Scientist: The target is a CENP-V/GFA domain-containing protein from Alphaproteobacteria, possibly just one domain of it, and the binder is an 84-residue minibinder.

Target: MELNGGCLCGRIRFNVTSEPRVHYCHCDMCRRATGSAFAVLAWVPSPDLTWIDATPAYRRSSPIAQRGFCPACGSPLSLAYDVSPGEIALHVGTFDDPARLEPRYNYGSGQRLGWVCCGVDLPHRETEERW

Starting design: QKYSKEEIKELGYNNDIALEFENEKGETFFLFINMRKKEAKIVSEDGELLSEAKRKDKEKFDKAVLKMVEMLQKDLGATAVPHQ

A model of the two together, with the target as the first chain:
């Protein structure tokens, strides 16, 4: 499995070597981090993600979370939790072929905006479950 | 304070961060964080509230959250269950 992506301006590129686990996120943090009504996150093991040349800039979004972005164009790229260092999420919209990354469930459903119909037919999870 | 299964589900739905932790005995604990409200809880899978933080000041809240993570990892011997 090989999937590629990057930021809007092309300065930051990445490669992923495993099948991501994909979900909608309706939480307020994801909305603010992206400027969108919701996010779609693709989780992979950290060793399966390689930044090709330039690496993202990082900002803390909570005491336990960092979000990566392109400092040249502002594209949000990643989310990682300090307490779970073996995994990292990438925003589905940063992949070259995002149509391959269909979400399977929802996170943060209690915060979903009432006019957002995406994900309504998918299960909701209160926390991440093991595979 | 004891949360029902439905109340635990609502905490997961309504928080910004909802993470599961598990110790070597197989006991499950939930960490719920709402950054906007500056509220955080640790709840066992049986519904027992084990720790809670509510602060007005962001710096004090962030420190309280880090102490709560320390309790999970050191006192309860729990590690985060990763996303798949």
């Amino acid at each position: 499995m090989e999937l590629n992506g990057g930021c809007l301006c092309g300065r930051i590129r990445f490669n992923v070597t495993s099948e991501p686990r994909v979900h909608y996120c309706h939480c307020d943090m994801c909305r603010r981090a992206t400027g969108s009504a919701f996010a779609v996150l693709a989780w992979v093991p950290s060793p399966d993600l390689t930044w090709i040349d330039a690496t993202p800039a990082y900002r803390r979004s909570s005491p336990i979370a960092q979000r990566g972005f392109c400092p040249a164009c502002g594209s949000p790229l990643s989310l990682a939790y300090d307490v779970s260092p073996g995994e990292i999420a990438l925003h589905v919209g940063t992949f070259d072929d995002p149509a391959r990354l269909e979400p399977r469930y929802n996170y943060g459903s209690g915060q979903r905006l009432g006019w957002v119909c995406c994900g309504v037919d998918l299960p909701h999870r209160e926390t991440e479950e093991r595979w | 304070q004891k949360y029902s299964k439905e109340e635990i589900k609502e905490l997961g739905y309504n928080n910004d961060i909802a993470l599961e932790f598990e110790n070597e005995k197989g006991e499950t604990f939930f960490l719920f964080i709402n950054m906007r409200k500056k509220e955080a809880k640790i709840v066992s899978e049986d519904g027992e509230l084990l720790s809670e933080a509510k602060r007005k000041d962001k710096e004090k809240f962030d420190k309280a959250v880090l102490k709560m993570v320390e309790m999970l990892q050191k006192d309860l011997g729990a590690t985060a269950v990763p996303h798949q």

How does the binder sit?

Colleague: Its Ile17, Leu19, Phe21 and Ile33, together with its second helix, lie against the target's Pro63, Ile64, Tyr81 and Val83. Binder residues 13 to 16 hydrogen-bond to target Gly110 and Gln111, while His83 in the binder's tail meets target Trp43 and Glu87. These structures, and every gain, loss or tie that follows, are computed estimates rather than measurements.

Scientist: How would binding shift if the binder took on glutamate in place of Leu19, glutamine in place of both Leu31 and Arg36, and glycine in place of Ala80?

Colleague: It would probably weaken greatly, and no reliable pose emerges. Leu19 originally rests on target Tyr81, Arg36 pairs with target Asp28, and Ala80 touches target Val83 and Ser84. Putting charge against a hydrophobic patch while removing a salt bridge may be too costly.

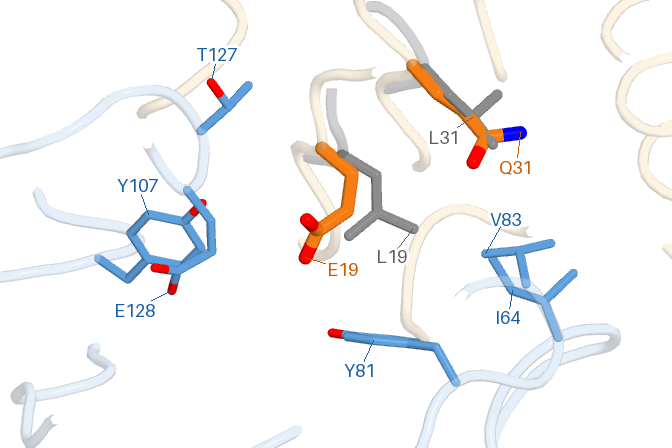
Glu19 and Gln31 are overlaid on the earlier pose near target Ile64 and Tyr81, with old side chains gray, new ones orange and target residues blue. Only one of the repeated predictions is pictured each time, with dashes for its possible hydrogen bonds; the description keeps to bonds found in a majority of the models.

Scientist: Will a mutant with glutamine in place of Leu19, alanine in place of both Val65 and Val69, and glutamate in place of Gln84 bind worse?

Colleague: Yes, it is predicted to. Gln19 still meets target Tyr81 and Glu84 gains a salt bridge to target Arg130, but Ala69 only grazes target Val83 and binder Leu66 leaves target Pro63. Thinner hydrophobic packing may outweigh the new charge pair.

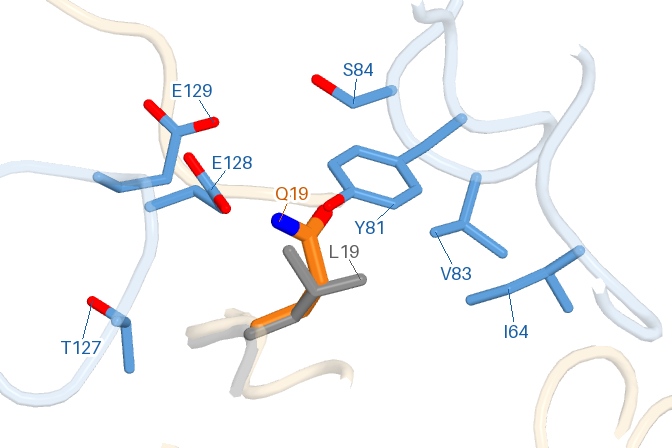
Glutamine in place of Leu19 is shown with target Ile64, Tyr81 and Val83.

Scientist: Tell me if tyrosine in place of Phe32, with lysine in place of Gln73, compromises binding.

Colleague: Yes, in the prediction. Position 32 has no lasting target contact either way, Lys73 loses a faint touch on target Val83, and binder Gln84 stops packing against target Arg21. Such small changes explain little.

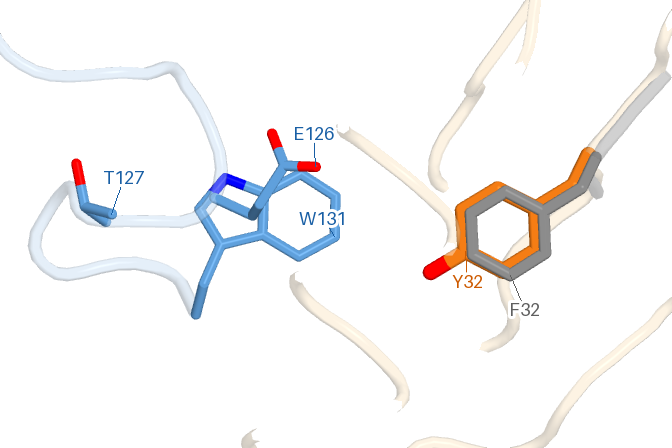
Tyrosine in place of Phe32 is shown with target Glu126, Thr127 and Trp131.

Scientist: Should glutamate in place of both Tyr13 and Met35 go into affinity maturation?

Colleague: Yes, the pair is predicted to boost binding, making this the best design so far. Glu13 keeps tyrosine's contacts with target Gly110 and His124 and adds a backbone hydrogen bond to target Ser109. Glu35 gives up target Pro63 but hydrogen-bonds to target Ser62, something methionine is poorly suited to. Either substitution could be responsible, and both carry forward.

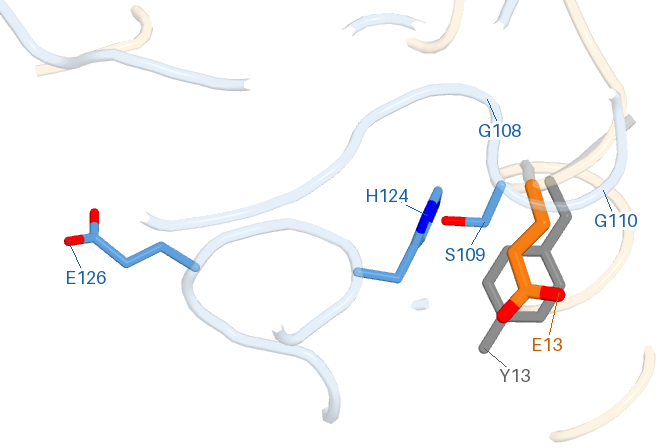
Glutamate in place of Tyr13 is shown with target Ser109, Gly110 and His124.

Scientist: Which direction does affinity move with leucine in place of both Glu13 and Asn15, and tyrosine in place of both Asp16 and Val69?

Colleague: Sharply downward in the prediction, with no dependable pose. In the best design so far, Glu13 bonds to the target backbone, Asp16 lies against target Met29, and Val69 against target Val83. Bulky rings may not fit those last two spots.

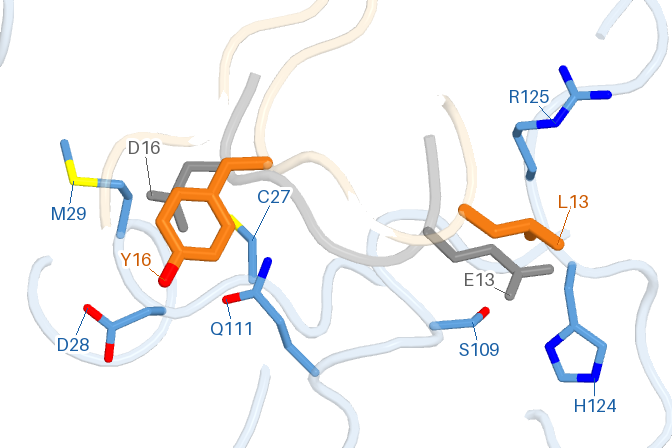
Leu13 and Tyr16 are shown with target Met29, Ser109, Gln111 and His124.

Scientist: Does the binder's hold loosen with asparagine in place of Glu13, phenylalanine in place of Ile17, leucine in place of Phe21 and glutamate in place of Gln84?

Colleague: Yes, the predicted hold is far weaker, and the pose is uncertain. Ile17 normally fits against target Ile64 and Tyr81, and Phe21 against target Val83. Their replacements are still hydrophobic, so shape may matter, though the polar substitutions could contribute too.

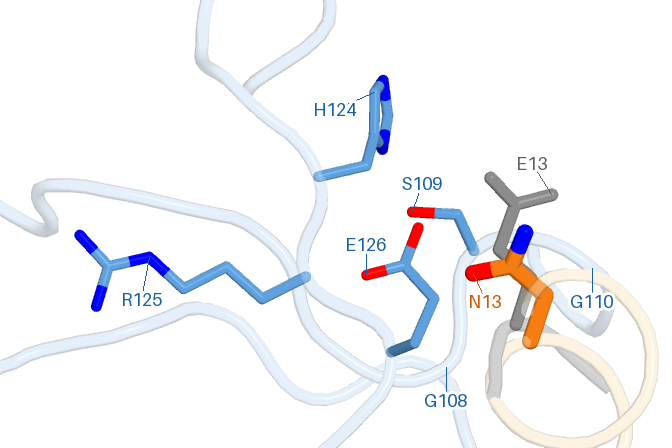
Asparagine in place of Glu13 is shown with target Ser109, Gly110 and His124.

Scientist: What happens to binding with tryptophan in place of Lys9, methionine in place of Asp16 and lysine in place of His83?

Colleague: It would likely weaken. Trp9 adds contact with target Arg125, and Met16 with target Asp28. Lys83 keeps the backbone bond to target Glu87 and reaches target Arg21 and Tyr107, but loses histidine's side-chain hydrogen bond to that glutamate, which may matter more.

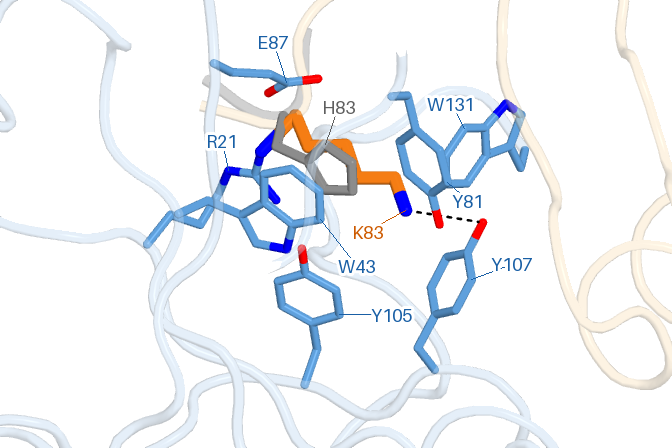
Lysine in place of His83 is shown with target Arg21, Trp43, Glu87 and Tyr107.

Scientist: Is the mutant with leucine in place of Ile33 and lysine in place of Glu35 a poorer binder?

Colleague: Yes, it is expected to be. Leu33 loses isoleucine's contact with target Ile64, perhaps because it branches differently. Lys35 trades the hydrogen bond with target Ser62 for one to the backbone of target Ser61.

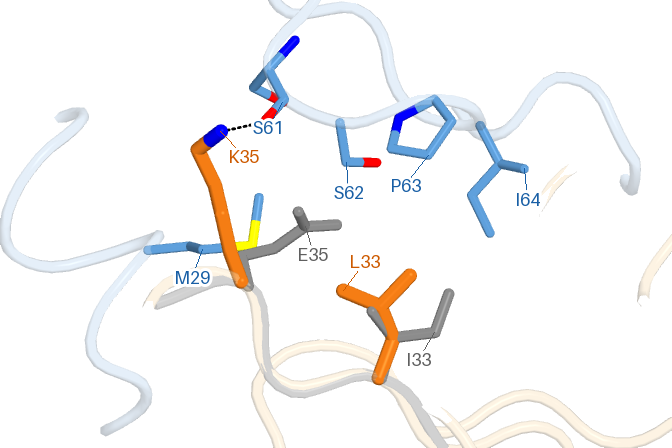
Lys35 and Leu33 are shown with target Met29, Ser61, Ser62 and Ile64.

Scientist: Tell me whether binding suffers with glutamate in place of Lys9, glutamine in place of Gly12, glycine in place of Ala18 and isoleucine in place of Val65.

Colleague: It is predicted to suffer. Gln12 picks up target Trp131 as positions 9 and 18 retreat from it. Binder Ile17 and Ile33 both lose target Ile64, and Glu35 loses its hydrogen bond. A flexible glycine in the first strand might loosen that whole face.

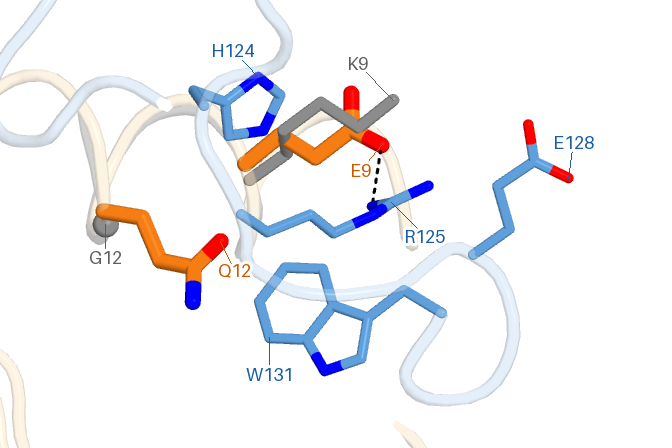
Glu9 and Gln12 are shown with target His124, Arg125 and Trp131.

Scientist: Are valine in place of Asp16, aspartate in place of Ile17 and tyrosine in place of Ala80 worth taking forward?

Colleague: No, they are predicted to undermine binding badly, leaving no credible pose. Aspartate would put a charge where isoleucine covers target Ile64 and Tyr81, and tyrosine could crowd target Val83 and Ser84, where alanine fits.

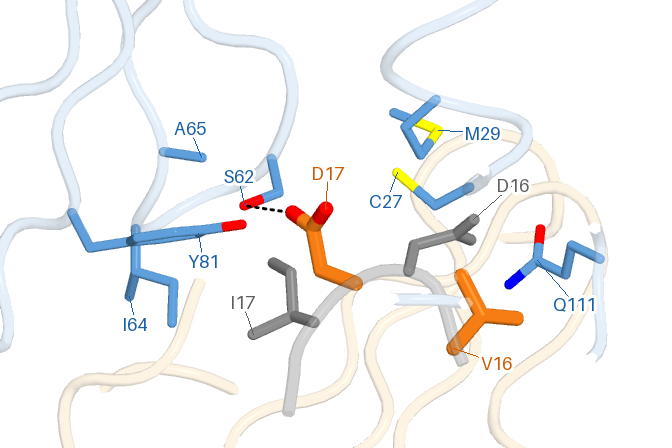
Asp17 and Val16 are shown with target Met29, Ile64 and Tyr81.

Scientist: Which way does affinity go with aspartate in place of Asn14 and valine in place of Ile33?

Colleague: Downward, as modelled. Position 14 swaps packing on target Gly110 for a backbone bond to target Gln111. The shorter Val33 loses target Ile64, as leucine does, suggesting that isoleucine's length and branching both help it reach.

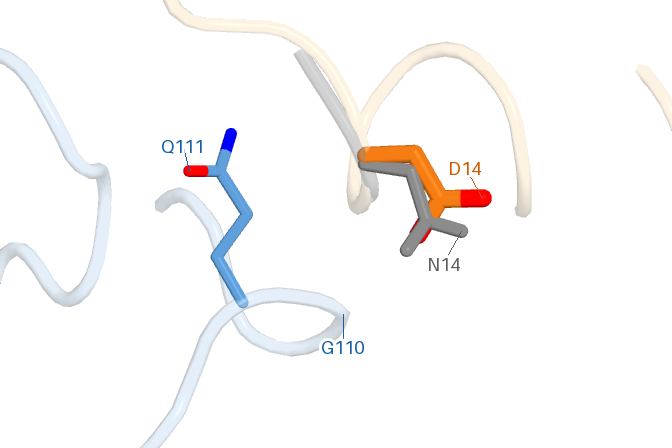
Aspartate in place of Asn14 is shown with target Gly110 and Gln111.

Scientist: Is the hold reduced by valine in place of both Leu19 and Ala80, with glutamine in place of Glu45?

Colleague: Yes, the computed hold is weaker. Val80 keeps alanine's contacts, and position 45 stays clear of the target. Val19 only brushes target Tyr81, so leucine's longer reach may be what is missing.

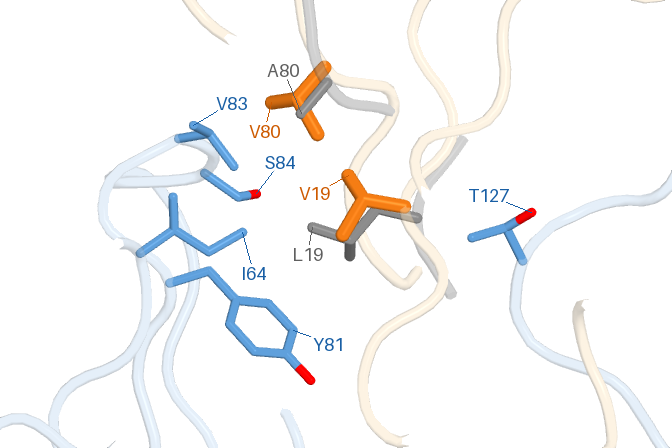
Val19 and Val80 are shown with target Tyr81, Val83 and Ser84.

Scientist: How would binding respond to serine in place of Asn15, methionine in place of Glu20, lysine in place of Glu45 and glutamate in place of Arg55?

Colleague: It would probably strengthen, and all four carry forward in the best design so far. Met20 gives up a salt bridge with target Arg130 to lie against target Glu129, which Lys45 now pairs with. Replacing two acids near that glutamate plausibly improves the charge match. Ser15 turns a faint touch on target Gln111 into a backbone hydrogen bond, while position 55 remains out of contact.

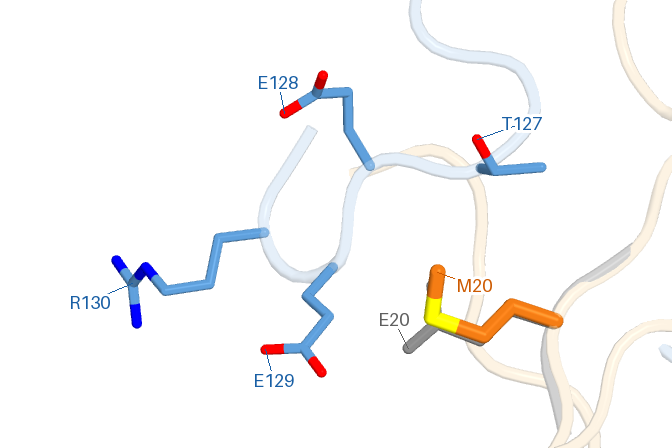
Methionine in place of Glu20 is shown with target Glu129 and Arg130.

Scientist: Does a mutant with asparagine in place of both Met20 and Phe30, and isoleucine in place of both Val69 and His83, bind worse?

Colleague: Yes, much worse by prediction. Ile83 keeps only its backbone bond to target Glu87, losing the side-chain bond and the packing on target Trp43 and Tyr107. Asn30 loses target Thr127, and Asn20 shifts from target Glu129 to Arg130. Ile69's added contact with target Ile64 apparently cannot compensate.

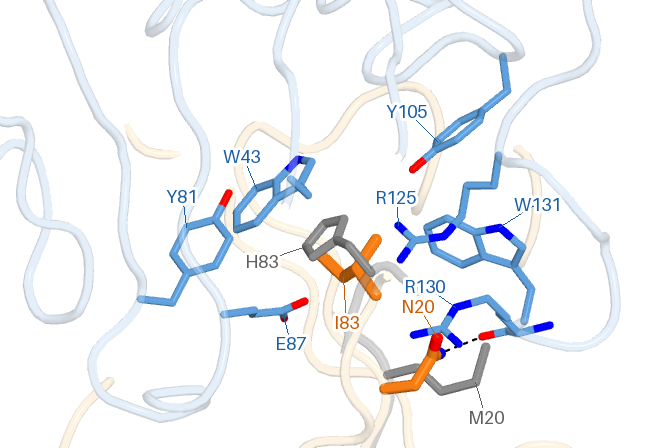
Ile83 and Asn20 are shown with target Trp43, Glu87 and Arg130.

Scientist: Tell me if valine in place of Thr28, alanine in place of Lys63 and aspartate in place of Glu70 compromise binding.

Colleague: No, predicted binding is about the same. None of these positions holds a target contact before or after, though binder Val81 gains one with target Arg130. The substitutions are not kept.

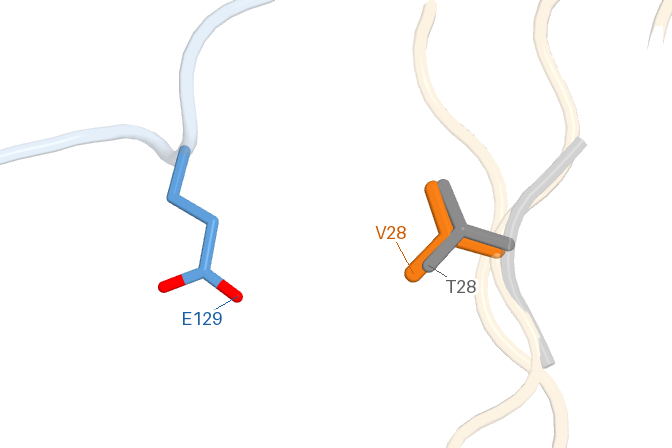
Valine in place of Thr28 is shown with target Glu129.

Scientist: Should the next round include valine in place of Ile8, serine in place of both Asn14 and Asp62, and glutamine in place of Phe21?

Colleague: No, the predicted loss is large. Gln21 scarcely reaches target Val83, which binder Ala80 also loses, and binder Glu13 comes away from target Ser109. Ser14 bonds to target Gln111 and Ser62 of the binder stays on target Pro63, but uncovering the hydrophobic valine may dominate.

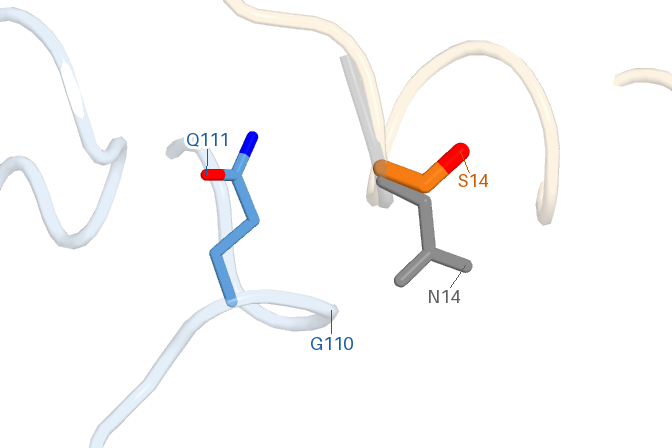
Serine in place of Asn14 is shown with target Gly110 and Gln111.

Scientist: Where does affinity move with valine in place of Thr28 and histidine in place of Met68?

Colleague: Essentially nowhere, in the prediction. Neither position engages the target, although binder Glu13 gains a hydrogen bond to target His124. The best design so far stands.

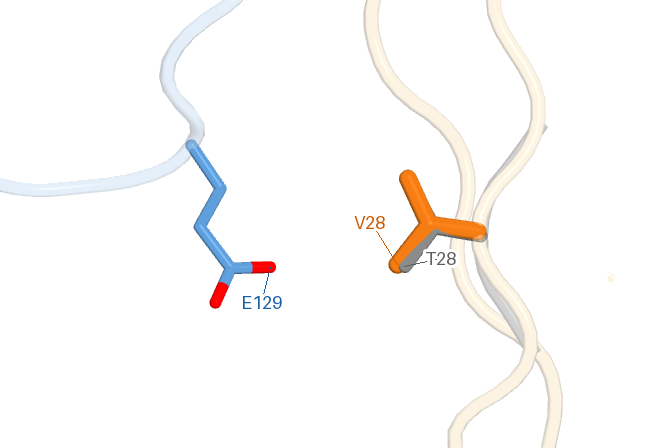
Valine in place of Thr28 appears with target Glu129.

Scientist: Does the hold slacken with arginine in place of Met20, asparagine in place of Phe21, aspartate in place of Val65 and isoleucine in place of Leu66?

Colleague: Yes, it is expected to weaken greatly, and no convincing pose is found. Phe21 otherwise covers target Val83, while Val65 and Leu66 cover target Pro63. Asparagine and aspartate are probably poor partners for those nonpolar surfaces.

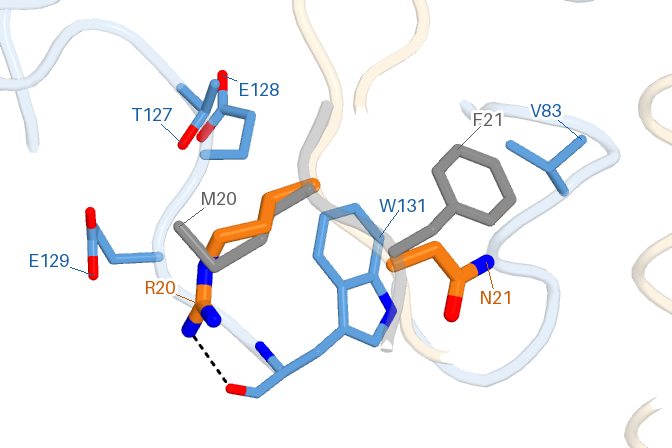
Arg20 and Asn21 are shown with target Val83, Glu129 and Trp131.

Scientist: How would binding shift with valine in place of Thr28, arginine in place of Asn34 and leucine in place of Met71?

Colleague: It would probably strengthen, so all three are kept. None makes a lasting target contact, but binder Arg36 now lies against target Met29 and binder Glu13 hydrogen-bonds to target His124. That bond and Val28 also occur in the neutral mutant with His68, so the contacts leave the gain largely unexplained.

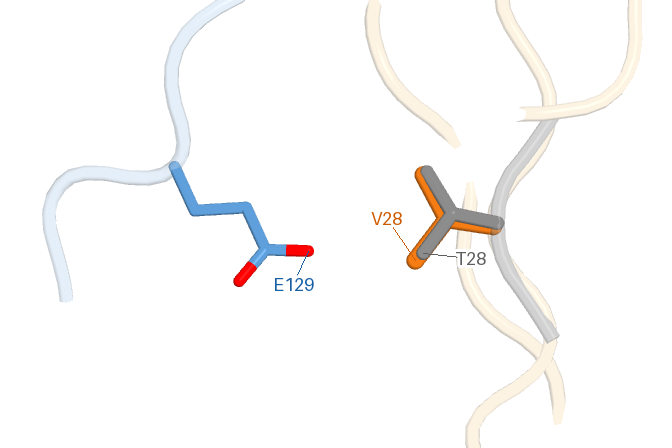
Valine in place of Thr28 is drawn with target Glu129.

Scientist: Which design is best overall?

Colleague: That last mutant, which has a confidently modelled interface and is predicted to bind far better than the start. Its new residues are Glu13, Ser15, Met20, Val28, Arg34, Glu35, Lys45, Glu55 and Leu71.

Final design: QKYSKEEIKELGENSDIALMFENEKGEVFFLFIRERKKEAKIVSKDGELLSEAKEKDKEKFDKAVLKMVELLQKDLGATAVPHQ

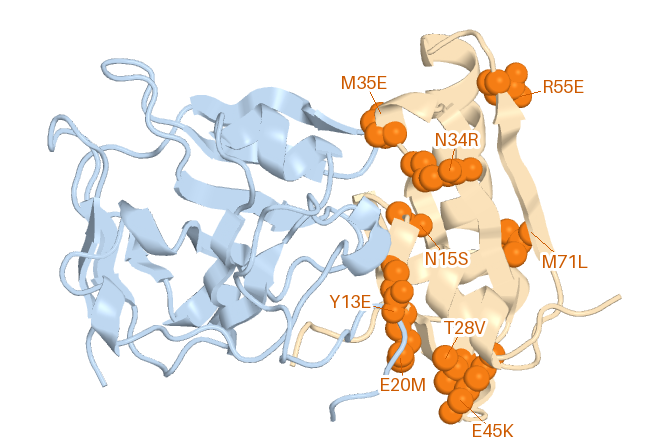
The final complex shows the target in pale blue, the binder in pale orange and side chains that differ from the start as orange spheres.

Scientist: What does this target want from a binder?

Colleague: Every mutant combines substitutions, so individual preferences are inferences. The predictions favor closely fitted hydrophobic side chains over target Pro63, Ile64, Tyr81 and Val83: the binder's Ile17, Leu19, Phe21, Ile33, Val65, Leu66 and Val69, with a small residue at 80.

Around that patch they favor matched polar partners. Binder residues 13 to 16 hydrogen-bond along target Ser109 to Gln111, with glutamate at 13 also reaching target His124. Binder Glu35 sits against target Ser62, Arg36 pairs with target Asp28, and Lys45 and Met20 meet target Glu129. At 83, histidine both packs against target Trp43 and hydrogen-bonds to target Glu87.

The predictions argue against putting polar or charged groups on the hydrophobic patch, shrinking or reshaping the side chains that cover it, and replacing the binder's His83.